Side-chain preferences of a nanobody against a Burkholderiales AraC-type DNA-binding domain-containing protein

The surface covered by this nanobody was made mostly of β-strands, with a few loop residues around the rim. One strand offered a low, largely nonpolar stretch of alanine, glycine and leucine, with backbone groups available for hydrogen bonding, and around it lay glutamates, small polar residues, a tyrosine and a tryptophan. The target was an AraC-type DNA-binding domain-containing protein from Burkholderiales, and the sequence used may be a single domain of it. None of these nanobodies was made or assayed, so every structure and every effect on binding is a prediction.

The target sequence was: MPQYATIQGHVTYREGDGMPIAIPQGPVELTHAADSVTLSWQESNGAAGLAALPRDQFERYVREGLIALQN

The starting nanobody was: DVQLVESGGGLVQPGGSLRLSCAASGFTSSIQAMSWFRQAPGKEREFIGAILVITGRIYYAVSEKGRFTISRDNSKNTLYLQMNSLRPEDTAVYYCAALVRSGRFSKAENLDYWGQGTLVTVSS

Modelled complex:
Amino acid sequence: MPQYATIQGHVTYREGDGMPIAIPQGPVELTHAADSVTLSWQESNGAAGLAALPRDQFERYVREGLIALQN
Amino acid sequence: DVQLVESGGGLVQPGGSLRLSCAASGFTSSIQAMSWFRQAPGKEREFIGAILVITGRIYYAVSEKGRFTISRDNSKNTLYLQMNSLRPEDTAVYYCAALVRSGRFSKAENLDYWGQGTLVTVSS
Repeated sequence: MPQYATIQGHVTYREGDGMPIAIPQGPVELTHAADSVTLSWQESNGAAGLAALPRDQFERYVREGLIALQN
Repeated sequence: DVQLVESGGGLVQPGGSLRLSCAASGFTSSIQAMSWFRQAPGKEREFIGAILVITGRIYYAVSEKGRFTISRDNSKNTLYLQMNSLRPEDTAVYYCAALVRSGRFSKAENLDYWGQGTLVTVSS
């Protein structure tokens, strides 16, 4: 399974029950599990985070071209 | 709940080394990332770095210059911070924190659980 991808569109996650938060465009690492994919990143300003997406939501982003898998 | 307990702080001379530990207990299977922060007197908590629990991937603050190394012993649920070439400006309370949800683990306000901190004093 790919370990890396690029966020190249509007992709969001939630911190708890808050409003959706955009994942920064640019490179992310992927950690695959059975029903979820966790994305992790570090921005140039040093901010770093992770977001666990349901697998079907992740796959939808990939189909839509908002997440580009690295070969 | 998750409990975090830091240890290993103390007085050290400039140029010295110190290894901090953070033991996690409780519902540790929920932990996504563990982070080290520090807080010098009169300053905000400063992100040092973090490890993603599942993969072992490590992220360091942009300002980190390679003097500090993060590692984790999965069998003991213990996070480590190896600090080398210590300087007086490294004097601070060092905190361990854990993230159990999606979020930015480099931002103190996003971390879900915190230890009590361990004091490191670098002085001649």

Residues are numbered sequentially along each chain, with no antibody numbering scheme. In the starting model, the nanobody's CDR3 ran along target residues A47 to A52, with G103, F105 and S106 pairing their backbones with that strand. From CDR2, R57 formed a salt bridge with target E29 and Y59 hydrogen-bonded to target S40. Each variant carried one mutation and was compared with the incumbent, the best design up to that point.

The CDR3 mutation F105→W was predicted to bind far more weakly than the starting design. The phenylalanine had lain across target A48, G49 and L50 while its backbone paired with that of A48. With tryptophan, the nanobody could not be placed reliably on the target, so there were no new contacts to inspect. A plausible reading is that the larger indole could not lie on this stretch while the backbones stayed within bonding distance.

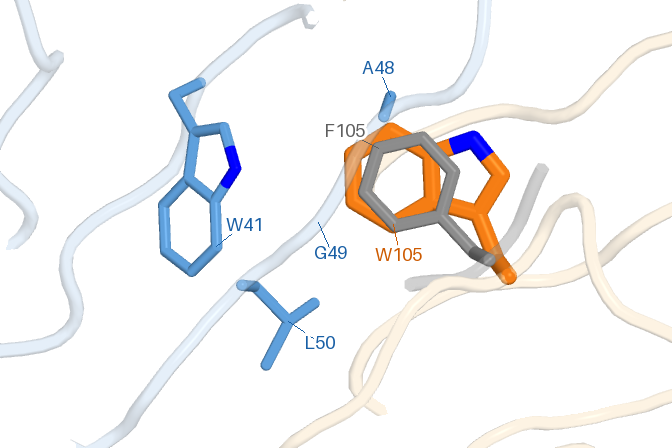
The F105→W mutation is shown beside target W41, A48, G49 and L50, with the old side chain in gray, the new one in orange and target residues in blue. Only one of the repeated predictions is pictured each time, with dashes for its possible hydrogen bonds; only those that persist from model to model count as bonds in the text.

Two positions earlier in the loop, G103→I also gave much weaker predicted binding. The glycine had made a main-chain hydrogen bond with the backbone of target L50, and the isoleucine variant had no dependable binding mode. Glycine allows a close approach and backbone angles that a β-branched residue strongly disfavors, and either property could have mattered here.

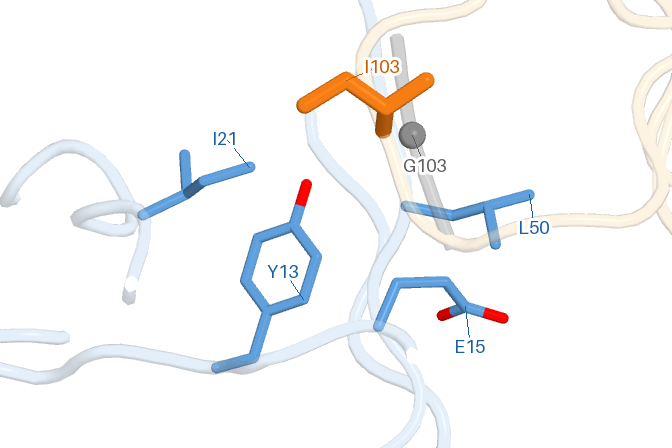
The G103→I mutation is shown with target Y13, E15, I21 and L50.

At the same position, G103→N was predicted to bind more weakly than the incumbent. Asparagine preserved the backbone pairing with target L50, but the neighboring nanobody residue, R104, lost the hydrogen bond from its backbone to target E15. Taken with the isoleucine result, this suggested that a side chain here strained the loop, and that asparagine was easier to accommodate than a bulky, β-branched residue.

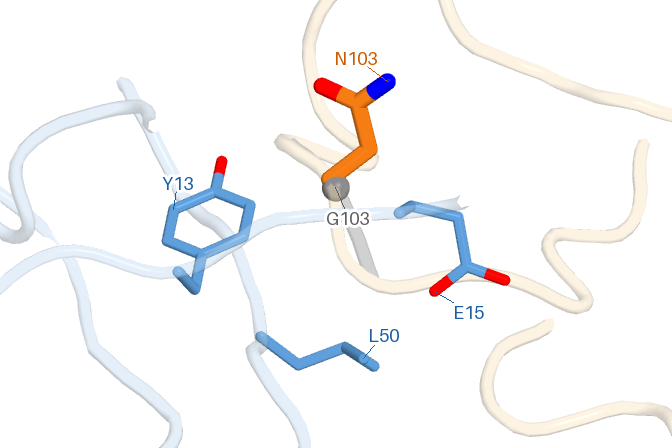
Target Y13, E15 and L50 are drawn around the G103→N mutation.

The F105→Y variant was predicted to bind far more weakly. Tyrosine adds only a hydroxyl, yet the phenylalanine's fit over target A48 to L50 gave way to a complex too uncertain to interpret. Tyrosine and tryptophan are both larger than phenylalanine and both carry a polar group, so the site may have lacked either the room or a suitable hydrogen-bond partner.

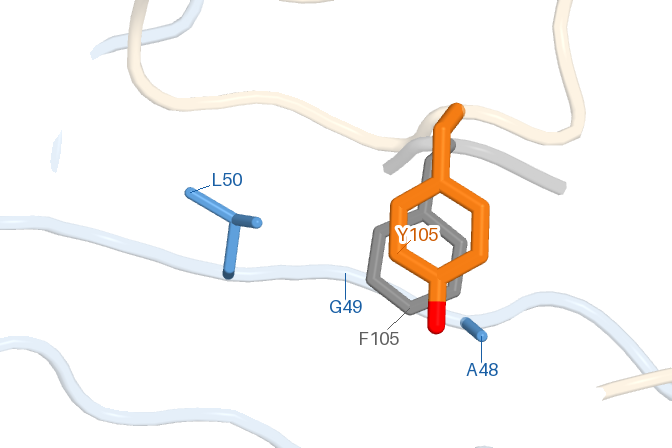
The F105→Y mutation is shown against target A48, G49 and L50.

With S102→R, also in CDR3, predicted binding was again much weaker. The serine had nestled against target Y13 and A51 and hydrogen-bonded to the backbone of A52. No trustworthy arrangement emerged for the arginine variant, probably because so long a side chain could not occupy a space that close to the target's main chain. The starting design remained the incumbent.

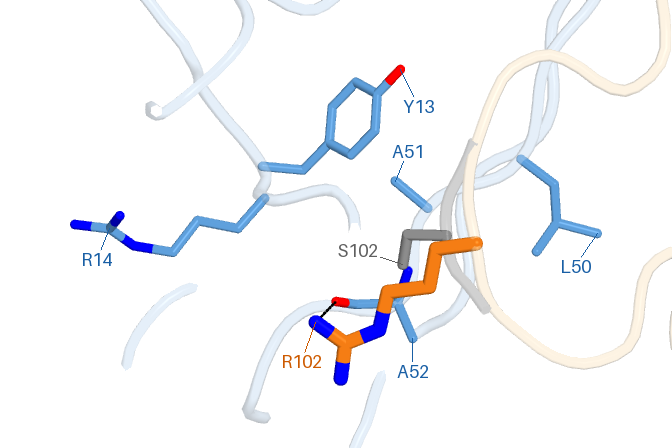
The S102→R mutation is shown among target Y13, R14, L50, A51 and A52.

In CDR2, I54→R was predicted to bind more tightly, and this variant became the incumbent. The isoleucine had only grazed target T31, while the arginine brushed T31, H32 and A33. A flexible, charged residue may have suited this partly polar margin better than a hydrophobic one. No salt bridge or hydrogen bond appeared, however, and such light contacts did not really explain the gain.

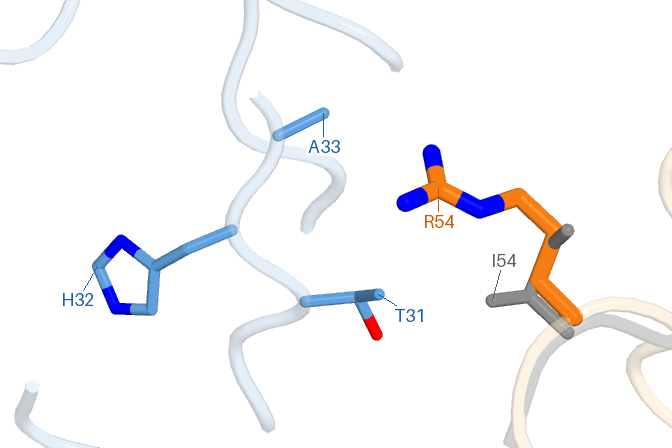
Target T31, H32 and A33 are drawn beside the I54→R mutation.

Next door, T55→S gave tighter predicted binding and was carried forward along with R54. The threonine had rested against target T31, whereas the serine, lacking the methyl group, made only glancing contact in this comparison. The benefit therefore did not seem to come from added packing. Removing a β-branch may have let CDR2 settle more comfortably, though the contacts did not establish that.

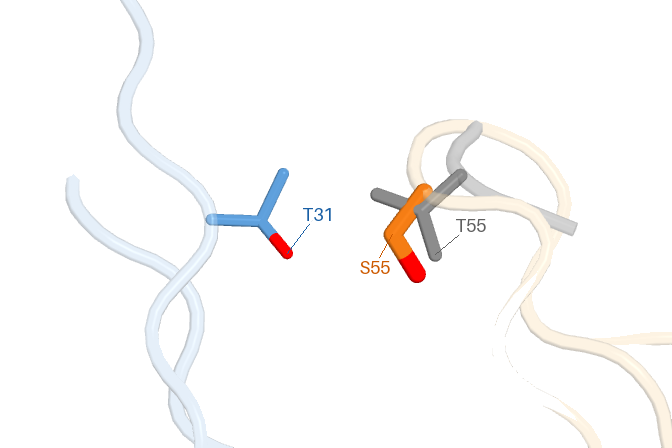
The T55→S mutation is shown next to target T31.

The CDR2 variant L52→W was predicted to bind far more weakly than the new incumbent. The nanobody's leucine had made a nonpolar contact with target L50, and with tryptophan in its place the model found no convincing way to dock. Target L50 was also approached by nanobody Q32, L99 and F105, so an indole probably overfilled a space that was already shared.

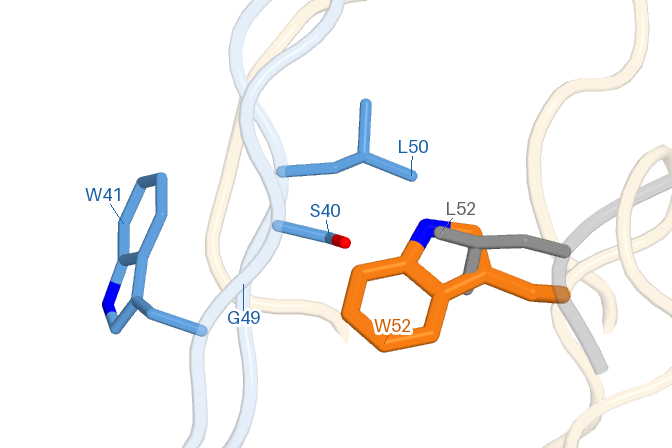
The L52→W mutation is shown with target S40, W41, G49 and L50.

Back in CDR3, S102→T weakened predicted binding by a large margin. Threonine kept the serine's contacts, lying against target Y13 and A51 and bonding to the backbone of A52, so these offered no explanation. The added methyl on the β-carbon may have introduced crowding or strain. A chemically conservative mutation can look intact in a model and still be strongly disfavored.

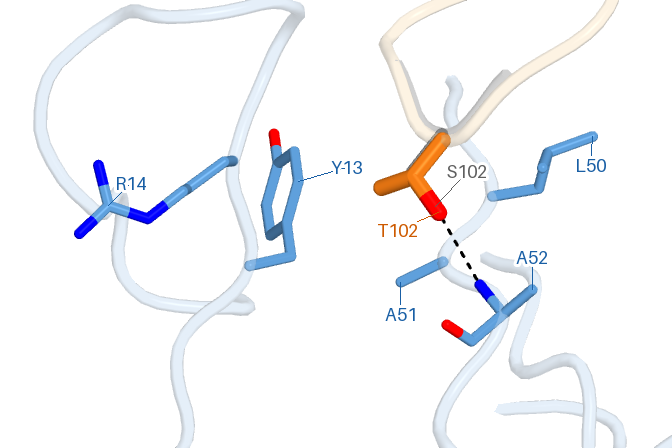
Target Y13, R14, L50, A51 and A52 surround the S102→T mutation.

The CDR3 mutation R104→Y was predicted to bind more tightly, and it joined R54 and S55 in the incumbent. The arginine had formed a salt bridge with target E43, touched A48 and bonded through its backbone to E15. Tyrosine gave up the salt bridge and the E15 bond, but it hydrogen-bonded to target W41 and E43 and lay against both, as well as A47, A48 and G49. The likely advantage was that a flat ring could cover the small residues of the strand while its hydroxyl still found polar partners. An exposed salt bridge competes with water and is often worth less than such a fit.

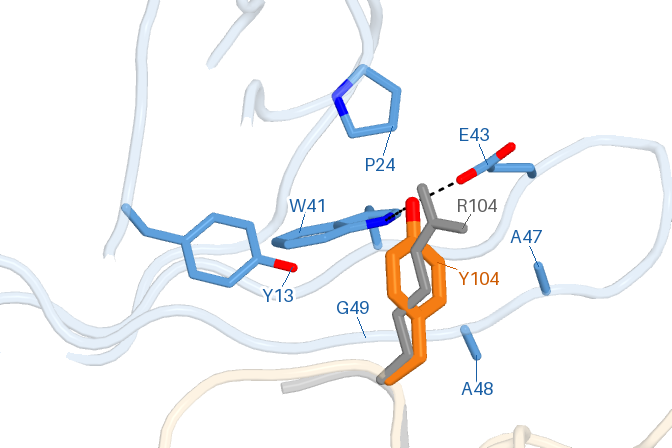
The R104→Y mutation is shown with target Y13, P24, W41, E43, A47, A48 and G49.

Further along the loop, S106→V was predicted to bind much more weakly. The serine had engaged the backbone of target A48 through both its main chain and its hydroxyl. Valine still touched A47 and A48 but lost this hydrogen bonding. CDR2 shifted too: R57 no longer lay against target E29, and Y59 exchanged its contact with target W41 for one with A48. The hydroxyl appeared to help fasten CDR3 to the strand, something a nonpolar side chain cannot do.

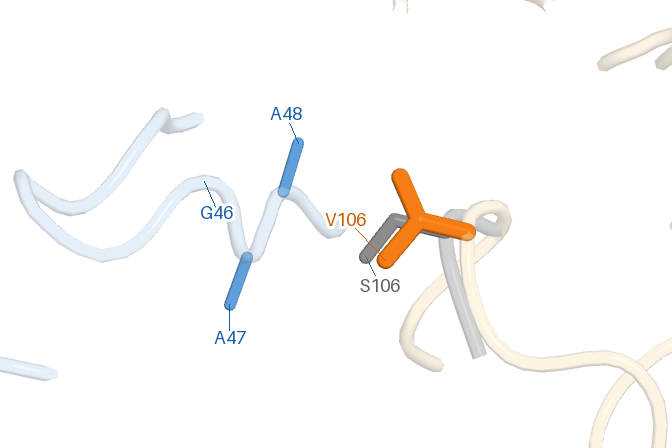
The S106→V mutation is shown alongside target G46, A47 and A48.

In CDR1, Q32→V left predicted binding about the same, and the incumbent was retained. Both glutamine and valine leaned on target L50, although in the variant the nanobody's L99 lost its own contact with that leucine. Position 32 seemed to supply modest packing for which the glutamine's amide was not required.

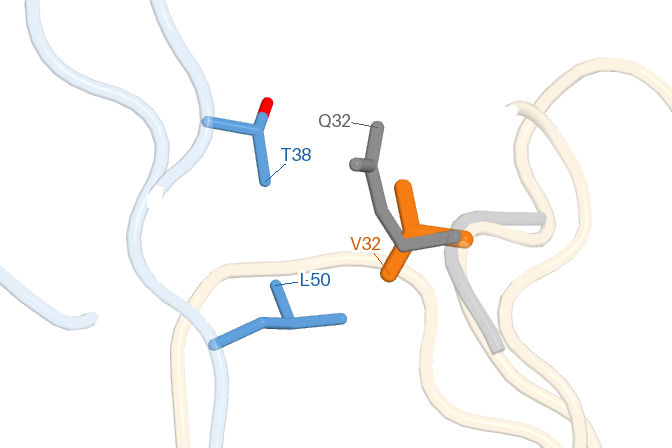
Target T38 and L50 are drawn with the Q32→V mutation.

Near the start of CDR3, L99→Y led to weaker predicted binding. Tyrosine still met target L50, as the leucine had, but the nanobody's L52 lost touch with it. New contacts appeared elsewhere, with nanobody Y59 reaching target A48, and both R101 and the backbone of S102 engaging target E15. These evidently did not compensate. The larger ring may have disturbed the group of side chains around target L50.

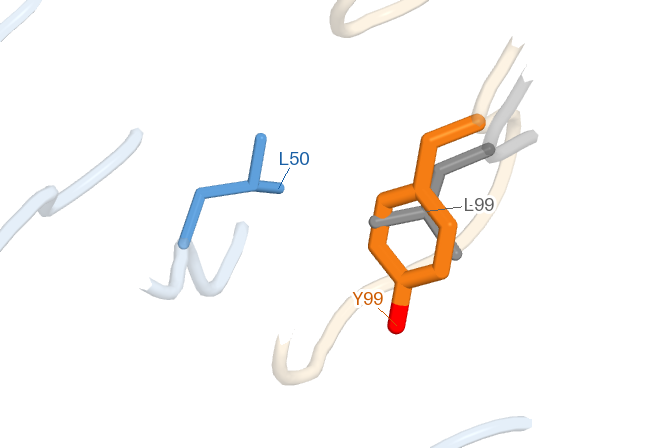
The L99→Y mutation is shown beside target L50.

The S102→D variant was predicted to bind about as tightly as the incumbent and was not adopted. Aspartate reproduced the serine's contacts with target Y13 and A51 and its hydrogen bond to the A52 backbone. Set beside arginine and threonine, it suggested that this position accepted a short polar side chain, even a charged one, provided there was no branch at the β-carbon.

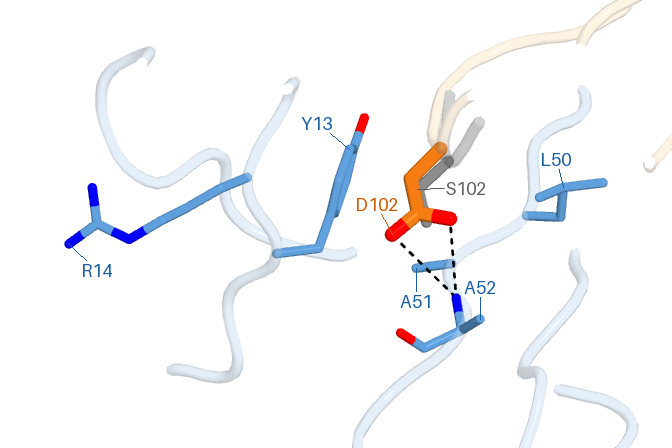
The S102→D mutation is shown with target Y13, R14, L50, A51 and A52.

Late in CDR3, N110→H made no appreciable difference to predicted binding, so asparagine stayed. In the incumbent, N110 hydrogen-bonded to target E15, whereas histidine kept no consistent contact with the target. That bond, made to a loop at the rim of the site, probably contributed little overall.

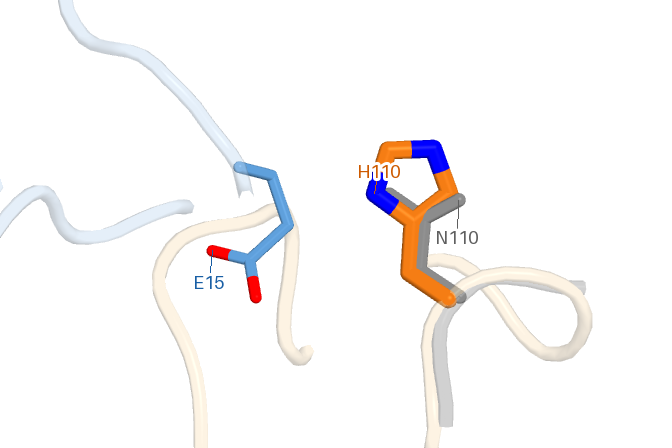
Target E15 is drawn near the N110→H mutation.

In CDR2, L52→D was predicted to bind more weakly. Where the leucine had sat against target L50, aspartate only skimmed S40 and L50. Nanobody R57 lost its packing against target E29, and Y59 lost its packing against target S40 and W41 while gaining contact with A48. A short, charged group was presumably a poor partner for the target's leucine. Together with the tryptophan variant, this pointed to a need for a medium-sized nonpolar residue.

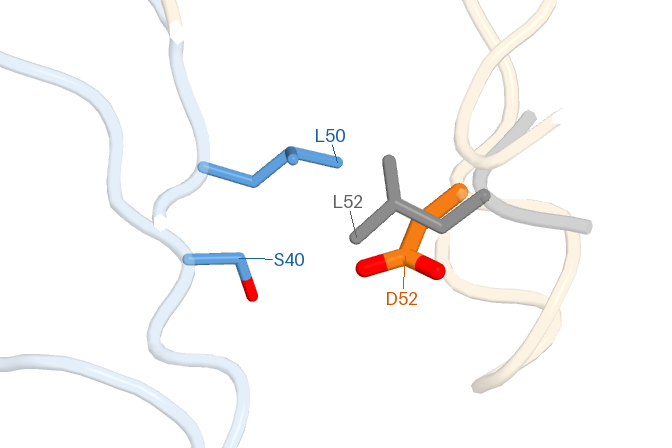
The L52→D mutation is shown with target S40 and L50.

With the CDR3 mutation R101→Y, predicted binding was essentially unchanged, and the incumbent stood. The arginine had made only faint contact with target E15, G16 and L50, and the tyrosine settled against G16. That firmer contact at the edge of the site brought no evident benefit, perhaps because the ring found no hydrogen-bond partner there of the kind that Y104 had.

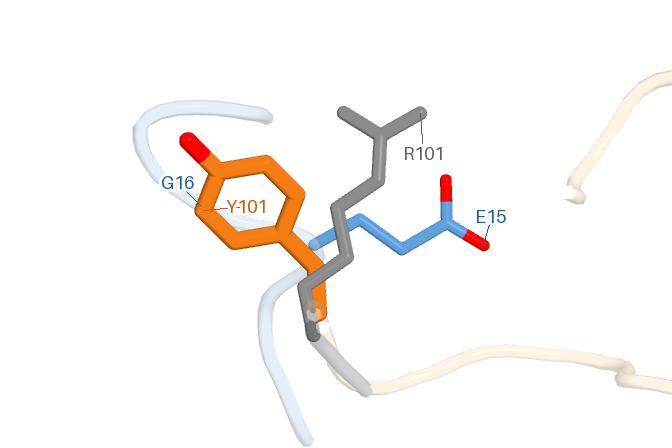
The R101→Y mutation is shown beside target E15 and G16.

The best design overall carried I54→R, T55→S and R104→Y. It was predicted to bind far more tightly than the starting nanobody, and its interface was modelled with confidence.

Its sequence was: DVQLVESGGGLVQPGGSLRLSCAASGFTSSIQAMSWFRQAPGKEREFIGAILVRSGRIYYAVSEKGRFTISRDNSKNTLYLQMNSLRPEDTAVYYCAALVRSGYFSKAENLDYWGQGTLVTVSS

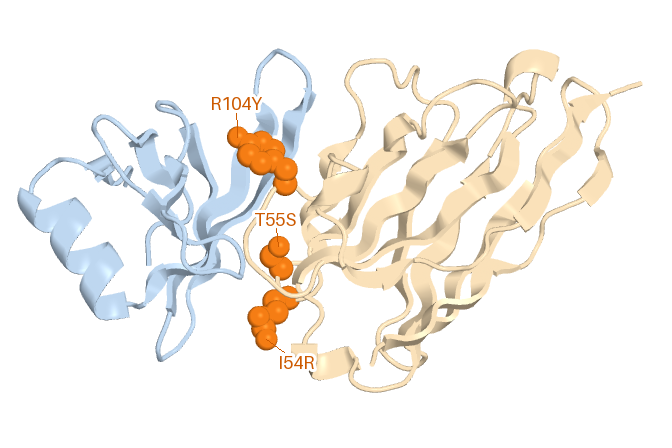
The whole final complex is shown with the target in pale blue, the nanobody in pale orange and the side chains of R54, S55 and Y104 as orange spheres.

The predictions favored, above all, a binder whose CDR3 residues 102 to 106 lay closely along the target strand from A47 to A52. Position 102 called for a short polar residue without a β-branch, either serine or aspartate, and position 103 did best as glycine. Tyrosine was preferred to arginine at 104, where it covered the strand and bonded to target W41 and E43. Phenylalanine was strongly preferred to the larger aromatics at 105, as was serine to valine at 106, where the hydroxyl reached the backbone of target A48.

Around that core, the models favored leucines at nanobody positions 52 and 99 against target L50, with arginine at 54 and serine at 55 near target T31. Nanobody R57 and Y59 held target E29 and S40, and framework residues Y60 and V62 extended the interface to target Q42, N45 and G46, although none of these binder positions was varied. Positions 32, 101 and 110 each tolerated the one replacement tried. The changes to avoid, according to the predictions, were added bulk or β-branching at 102 and 103, a larger ring at 105, loss of the hydroxyl at 106, and large aromatics or an acidic group in place of the leucines that met target L50.